Target, a DUF3572 family protein or possibly one domain of it: MQQDQAEALAVQALAFIASDPELLPRFLSLTGIEADQIRQAAREPGFLAGVLQFILAHEPTLIRFSEETQTDPALVSRALNALPFGDNRYEQSI

Starting nanobody: DVQLVESGGGLVQPGGSLRLSCAASESISGFFRLAWYRQGPGEQRELVAVIKFLGRTEYADSVKGRFTISRDNAKNMVYLLMSNLRPEDTAVYYCNRDENAPWGQGTQVTVSS

Predicted structure:
Amino acid sequence: MQQDQAEALAVQALAFIASDPELLPRFLSLTGIEADQIRQAAREPGFLAGVLQFILAHEPTLIRFSEETQTDPALVSRALNALPFGDNRYEQSI
Amino acid sequence: DVQLVESGGGLVQPGGSLRLSCAASESISGFFRLAWYRQGPGEQRELVAVIKFLGRTEYADSVKGRFTISRDNAKNMVYLLMSNLRPEDTAVYYCNRDENAPWGQGTQVTVSS
Repeated sequence: MQQDQAEALAVQALAFIASDPELLPRFLSLTGIEADQIRQAAREPGFLAGVLQFILAHEPTLIRFSEETQTDPALVSRALNALPFGDNRYEQSI
Repeated sequence: DVQLVESGGGLVQPGGSLRLSCAASESISGFFRLAWYRQGPGEQRELVAVIKFLGRTEYADSVKGRFTISRDNAKNMVYLLMSNLRPEDTAVYYCNRDENAPWGQGTQVTVSS
């Protein structure tokens, strides 16, 4: 998987989080950012990898993302590994 | 599998200072949250300080103004600078992402005259 494809999937995951009234507050609390800082945060190294780690850390969230976007769950993990600072060992429950 | 290894603990007198270090085996740049916890004798583990993705910090009331958390993403390090230490700060200190991630061995801090 190429890095630009992985970045596109991570942006799609961010949009998925932003559209969910339960996920967005948890995401903002976890990152410590305000909603108006998301653009700034997205420019920082590791942010997109962190977005995919957020999705991967909670299996029900991963399944919902995969179903809504028609994305193989295994593709999400491969995308993380293709991103700068991707670490597929992070297993955090939200 | 990211490992976080705590160090820098020791014996210190009341009013003294100590800097704890947490070394990560892999990059921490993508970590949204990093924190220090402590567990005193006969106590439950408690959150001490948090540092978030853009550097925002939060502290337990018992340590505000005395402790400073920082992170160095380039070196994969998290620090806890402790000053004006008190006997009640005696504990094993742990570095972790959250309560659900694996715990390290911690580093002992003992504040005693």

The modelled site centred on a largely nonpolar patch formed by target F27, L30, T31, F47, G50 and V51, against which the nanobody's CDR1 loop set F32. CDR2 lay along target S29 to I33 and reached toward target F47, while two CDR1 serines met target F85.

Numbering is sequential along each chain, without an antibody scheme, and residues belong to the nanobody unless marked as the target's. All structures and outcomes were computed, not measured. Each variant was made from, and compared with, the best design so far, the incumbent.

The first variant combined E26T, F31R and F32Y in CDR1. E26 had lain near the like-charged target D87, F31 had grazed target Q53, and F32 had covered the nonpolar patch. This variant was predicted to bind much worse. No reliable pose emerged, but a tyrosine hydroxyl in nonpolar surroundings may have cost more than relieving the repulsion gained.

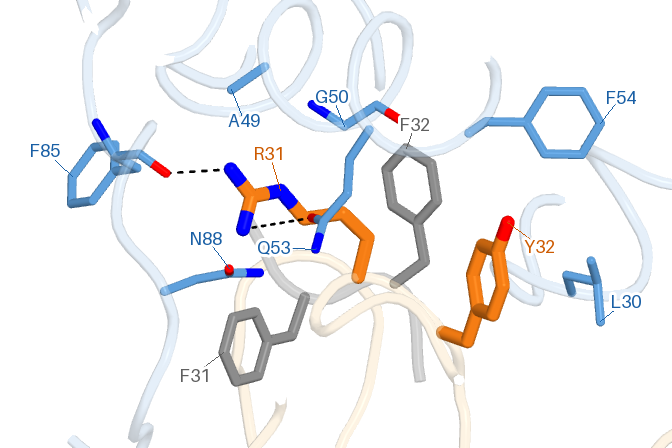
F32Y and F31R near target L30, Q53 and F85, with old side chains gray, new ones orange and target residues blue. Dashes in these pictures mark polar contacts in a single prediction; only those that persist from model to model count as bonds in the text.

L54I and R97L altered a CDR2 leucine resting on target I33 and Q37 and a CDR3 arginine with no steady contact. Predicted engagement faded sharply. The complex could not be modelled confidently, leaving this loss unexplained.

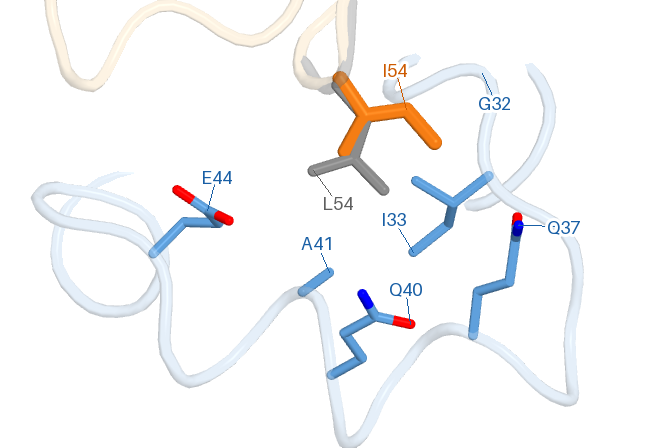
L54I near target I33 and Q37.

S27A, S29G and R97K changed both serines against target F85, along with the unengaged arginine. Computed binding went far down. No dependable pose remained; glycine may have loosened CDR1 while giving up side-chain contact.

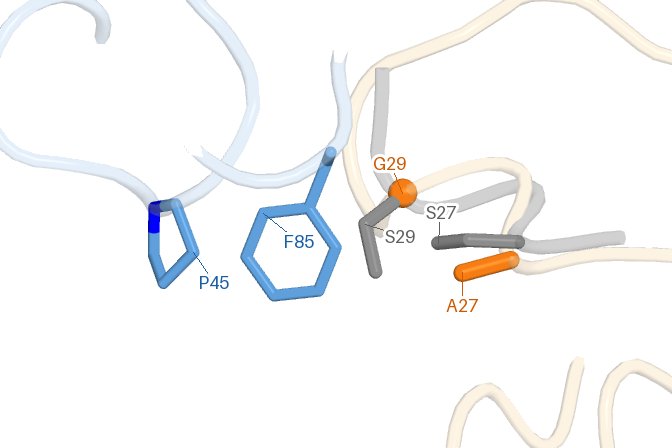
S29G and S27A, overlaid on the incumbent's pose, near target P45 and F85.

F32H, R33Q and D98G replaced the central phenylalanine, its neighbour against target L30, and a CDR3 aspartate without lasting contact. Binding afterward was predicted to be much weaker. The pose was uncertain, though a smaller, polar histidine would plausibly suit the patch poorly.

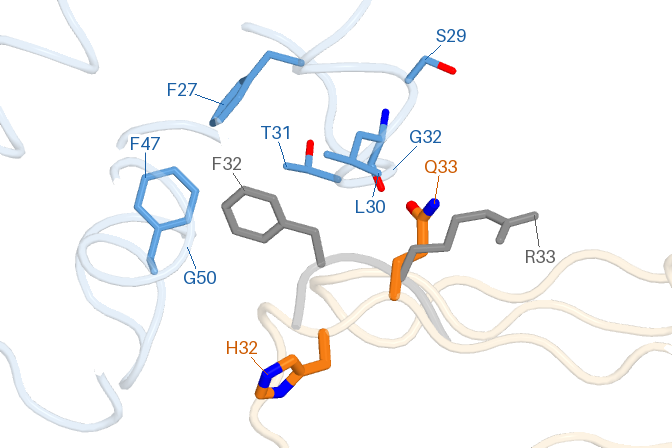
F32H and R33Q, overlaid on the incumbent's pose, near target F27, L30 and F47.

S29M and F32L put aliphatic side chains where serine had met target F85 and phenylalanine the patch. The variant probably bound less strongly, by prediction. Its placement was unresolved, but leucine's greasiness may not have replaced a broad, flat ring.

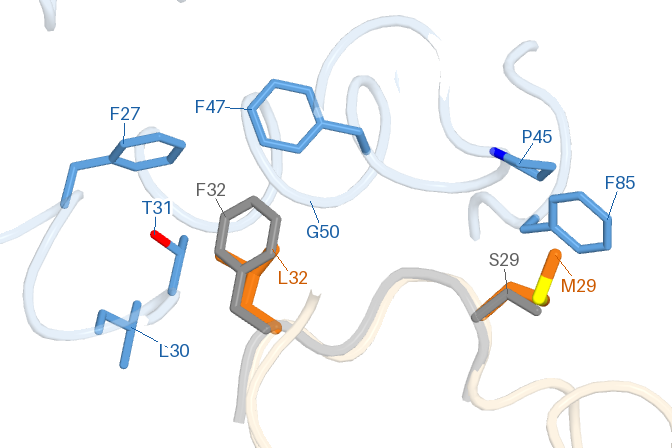
F32L and S29M near target L30, F47 and F85.

R33W and K52S removed the arginine against target L30 and a CDR2 lysine that hydrogen-bonded to the target S29 backbone and lay along target T31 and G32. The predicted interaction was badly undermined. No convincing pose was found; serine was probably too short for the lysine's bond, and tryptophan may have crowded the site.

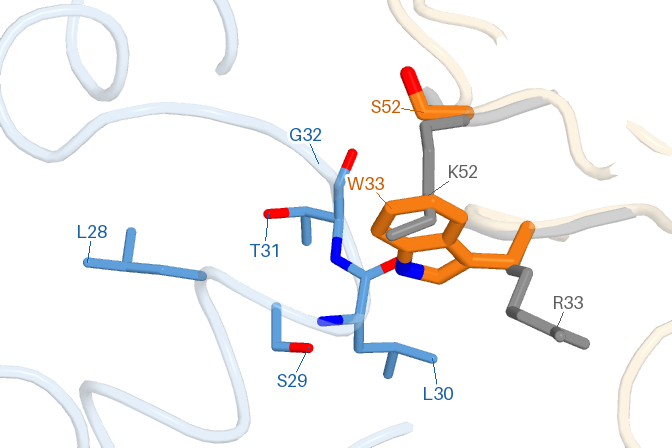
R33W and K52S, overlaid on the incumbent's pose, near target S29 to G32.

L54P and R56G changed the CDR2 residues touching target I33, Q37 and G32. This variant was expected to bind far worse. Its pose was again unreliable, and proline's constraint with glycine's freedom could have reshaped the loop.

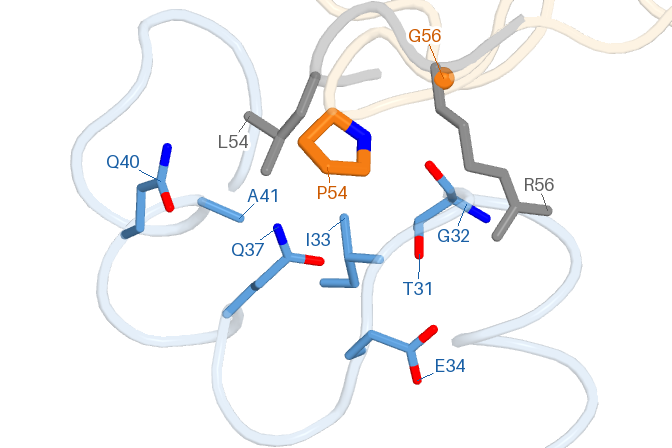
L54P and R56G, overlaid on the incumbent's pose, near target G32, I33 and Q37.

G30N and F31I changed a CDR1 glycine that had skimmed target G46, G50 and Q53 and the phenylalanine that had grazed target Q53. Predicted engagement intensified greatly, and this variant became the incumbent. N30 settled against target G46 and A49 and hydrogen-bonded to target Q53 and the backbone of target F85. I31 made no steady contact, while F53 added packing against target T31. An amide can both donate and accept hydrogen bonds, which plausibly suited this position, although the two substitutions shared the credit.

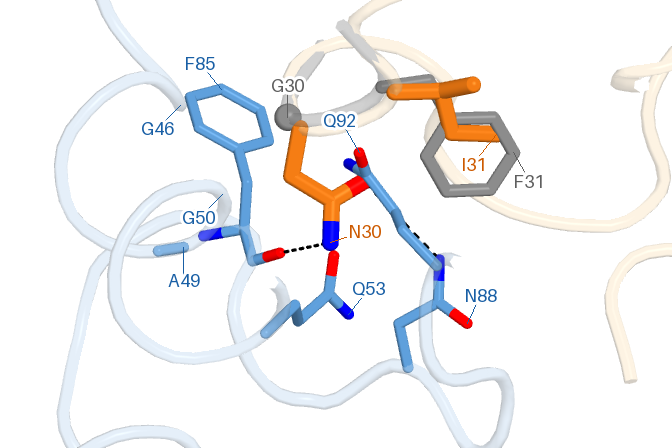
G30N and F31I near target G46, Q53 and F85.

N30D and F53T replaced that asparagine and a CDR2 phenylalanine, which had shared a backbone hydrogen bond with target T31 and lain against target T31, A41, E44, G46 and F47. Computed binding dropped steeply. No trustworthy pose survived. Aspartate lacks the amide's donor and threonine the ring's surface, so either could have been responsible.

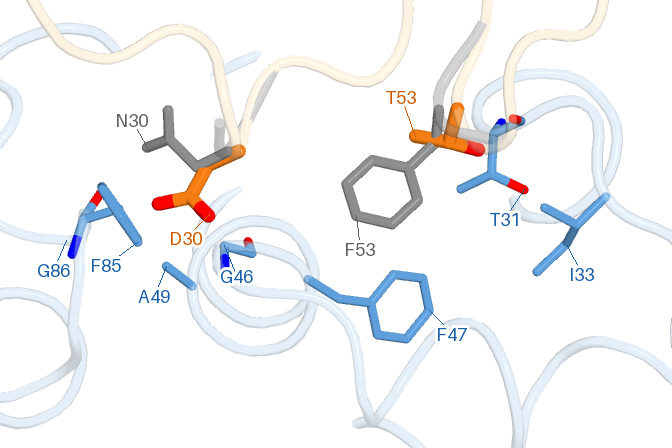
F53T and N30D, overlaid on the incumbent's pose, near target T31, F47 and F85.

N30K and R97D placed a positive charge at the hydrogen-bonding asparagine and reversed that of the unengaged arginine. Predicted binding was far weaker. The pose was doubtful, but lysine was perhaps too long for the space asparagine had occupied.

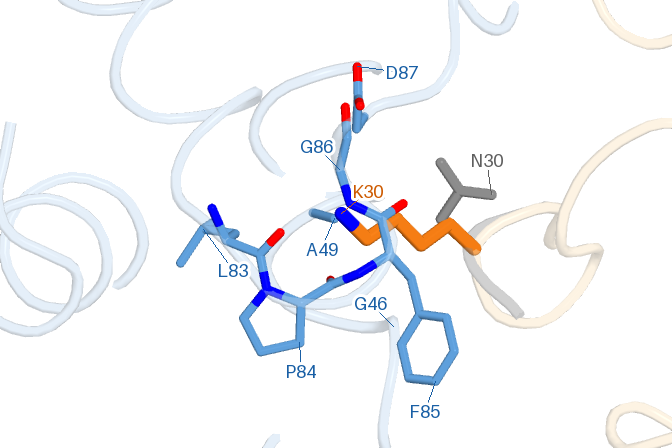
N30K, overlaid on the incumbent's pose, near target G46, A49 and F85.

S29D and I31F changed the serine against target F85 and returned the unengaged isoleucine to phenylalanine. The model indicated much poorer binding. D29 still touched target F85, F31 found no steady partner, E26 gained contact with target R89, and F53 lost target A41. A charge beside an aromatic ring may have been unfavourable, or I31 may have mattered indirectly.

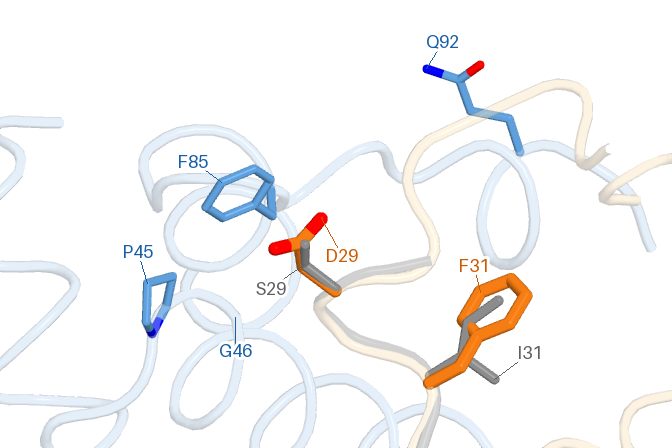
S29D and I31F near target P45 and F85.

I31Q and R56H changed the same isoleucine and an arginine that, in the incumbent, lay on target G32 and formed a salt bridge with target E34. The computed interaction was severely weakened. Q31 made no lasting contact, H56 only brushed target G32, and F53 lost its packing against target T31. The shorter, mostly neutral histidine did not keep the salt bridge, which may explain part of the loss.

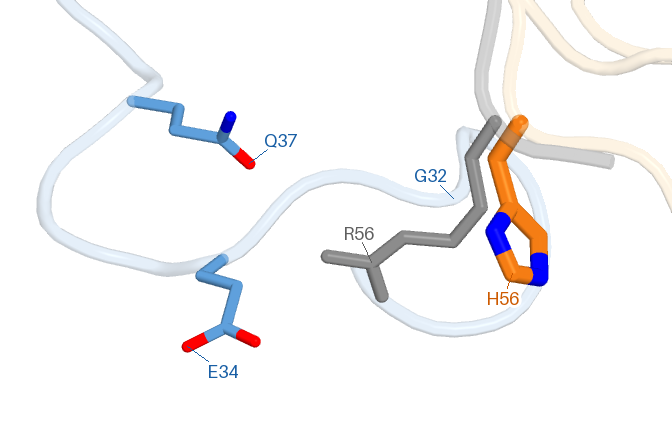
R56H near target G32 and E34.

N30H and F53Q replaced the asparagine bonded to target Q53 and F85 and the ring against target A41 and F47. This variant was predicted to bind much worse. With no firm pose, the cause could have been histidine's different bonding geometry or glutamine's polarity.

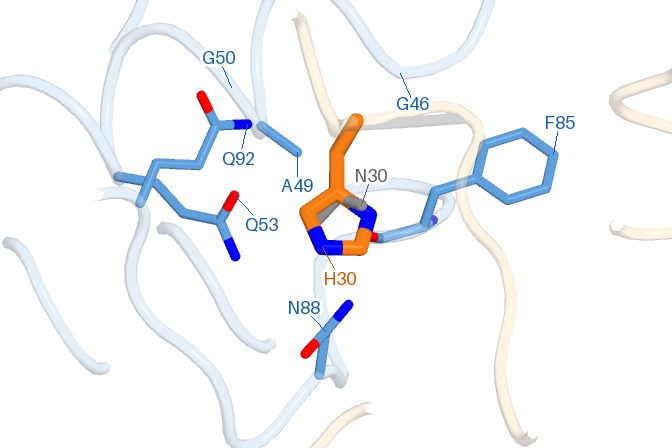
N30H, overlaid on the incumbent's pose, near target G46, Q53 and F85.

S29Y, R97V and D98N changed the serine against target F85 and two charged CDR3 residues lacking steady contacts. Modelled engagement strengthened, and this variant became the incumbent, retaining N30 and I31. Y29 reached target P45 as well as F85. V97, I31 and framework V2 all met target Y90, and N98 hydrogen-bonded to the target E91 backbone. N30 lost target A49, and R56 lost its salt bridge. Wider nonpolar contact probably outweighed these losses, though no single substitution could be credited.

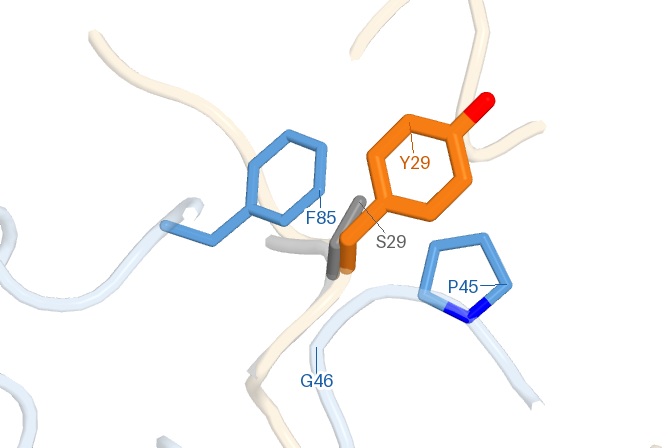
S29Y near target P45 and F85.

S27Q, N30H and F53K came next. S27 had touched target F85 and bonded through its backbone to target N88. N30 had by now added hydrogen bonds to target N88 and Q92, and F53 still lay against target A41, E44 and F47. Predicted binding fell a long way. No credible pose resulted; disturbed hydrogen bonding and a charge in place of the ring were both plausible causes.

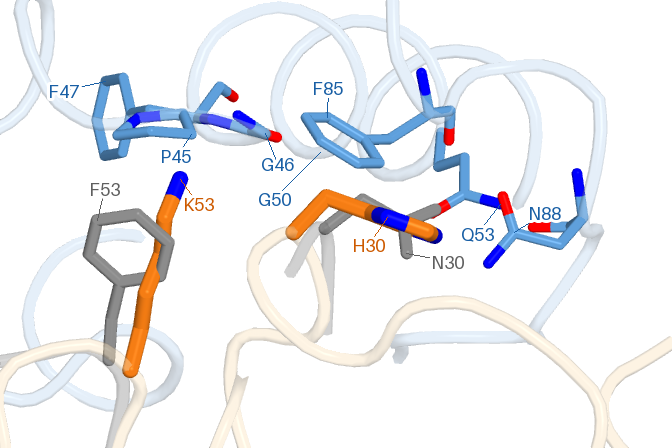
N30H and F53K, overlaid on the incumbent's pose, near target F47, Q53 and N88.

Y29N, F32M and R33S replaced the tyrosine against target P45 and F85, the central ring, which now also met target Q92, and the arginine against target L30. Binding was computed to be much weaker. N29 kept only target F85, M32 lost target F27, V51 and Q92, and S33 scarcely reached target L30. Each replacement covered less of the target, which likely explained the decline.

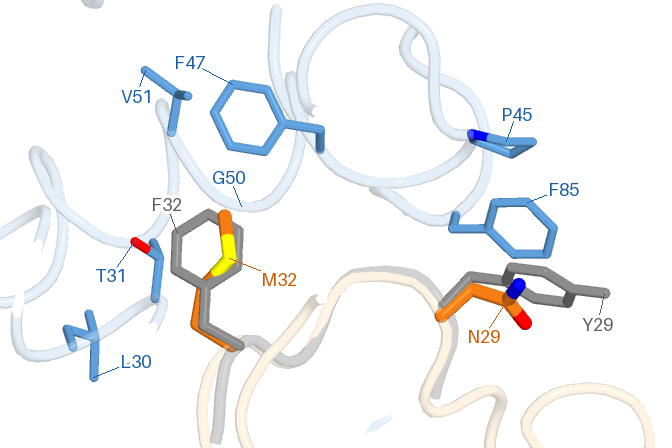
F32M and Y29N near target P45, F47 and F85.

I31V and F32T shortened the isoleucine against target Y90 and the ring on the nonpolar patch. By prediction, the variant bound far less strongly. Its pose was unsettled, but threonine probably left much of the patch uncovered.

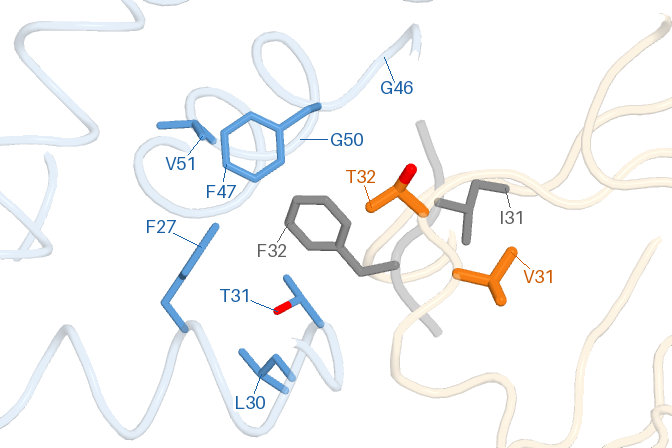
F32T and I31V near target F27, L30 and F47.

The best design overall carried S29Y, G30N, F31I, R97V and D98N. Its interface was modelled with confidence, and it was predicted to bind far better than the start.

Final nanobody: DVQLVESGGGLVQPGGSLRLSCAASESIYNIFRLAWYRQGPGEQRELVAVIKFLGRTEYADSVKGRFTISRDNAKNMVYLLMSNLRPEDTAVYYCNVNENAPWGQGTQVTVSS

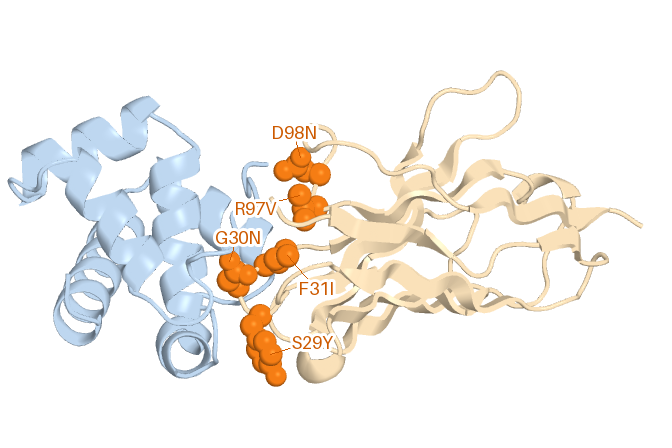
The final complex, with the target pale blue, the nanobody pale orange and the changed side chains as orange spheres.

The predictions favoured phenylalanine at 32 for the patch around target L30 and F47, phenylalanine at 53 beside target A41 and F47, and a small neutral amide at 30 for hydrogen bonds around target Q53 and N88. They also favoured tyrosine at 29 against target P45 and F85, branched nonpolar residues at 31 and 97 against target Y90, and asparagine at 98 for the target E91 backbone. S27, R33, K52, L54 and R56 were best left in place. The changes to avoid were smaller or more polar residues at 32 and 53, charge or bulk at 30, and proline or glycine in the contacting loops. Because every variant combined substitutions, these preferences remained inferences.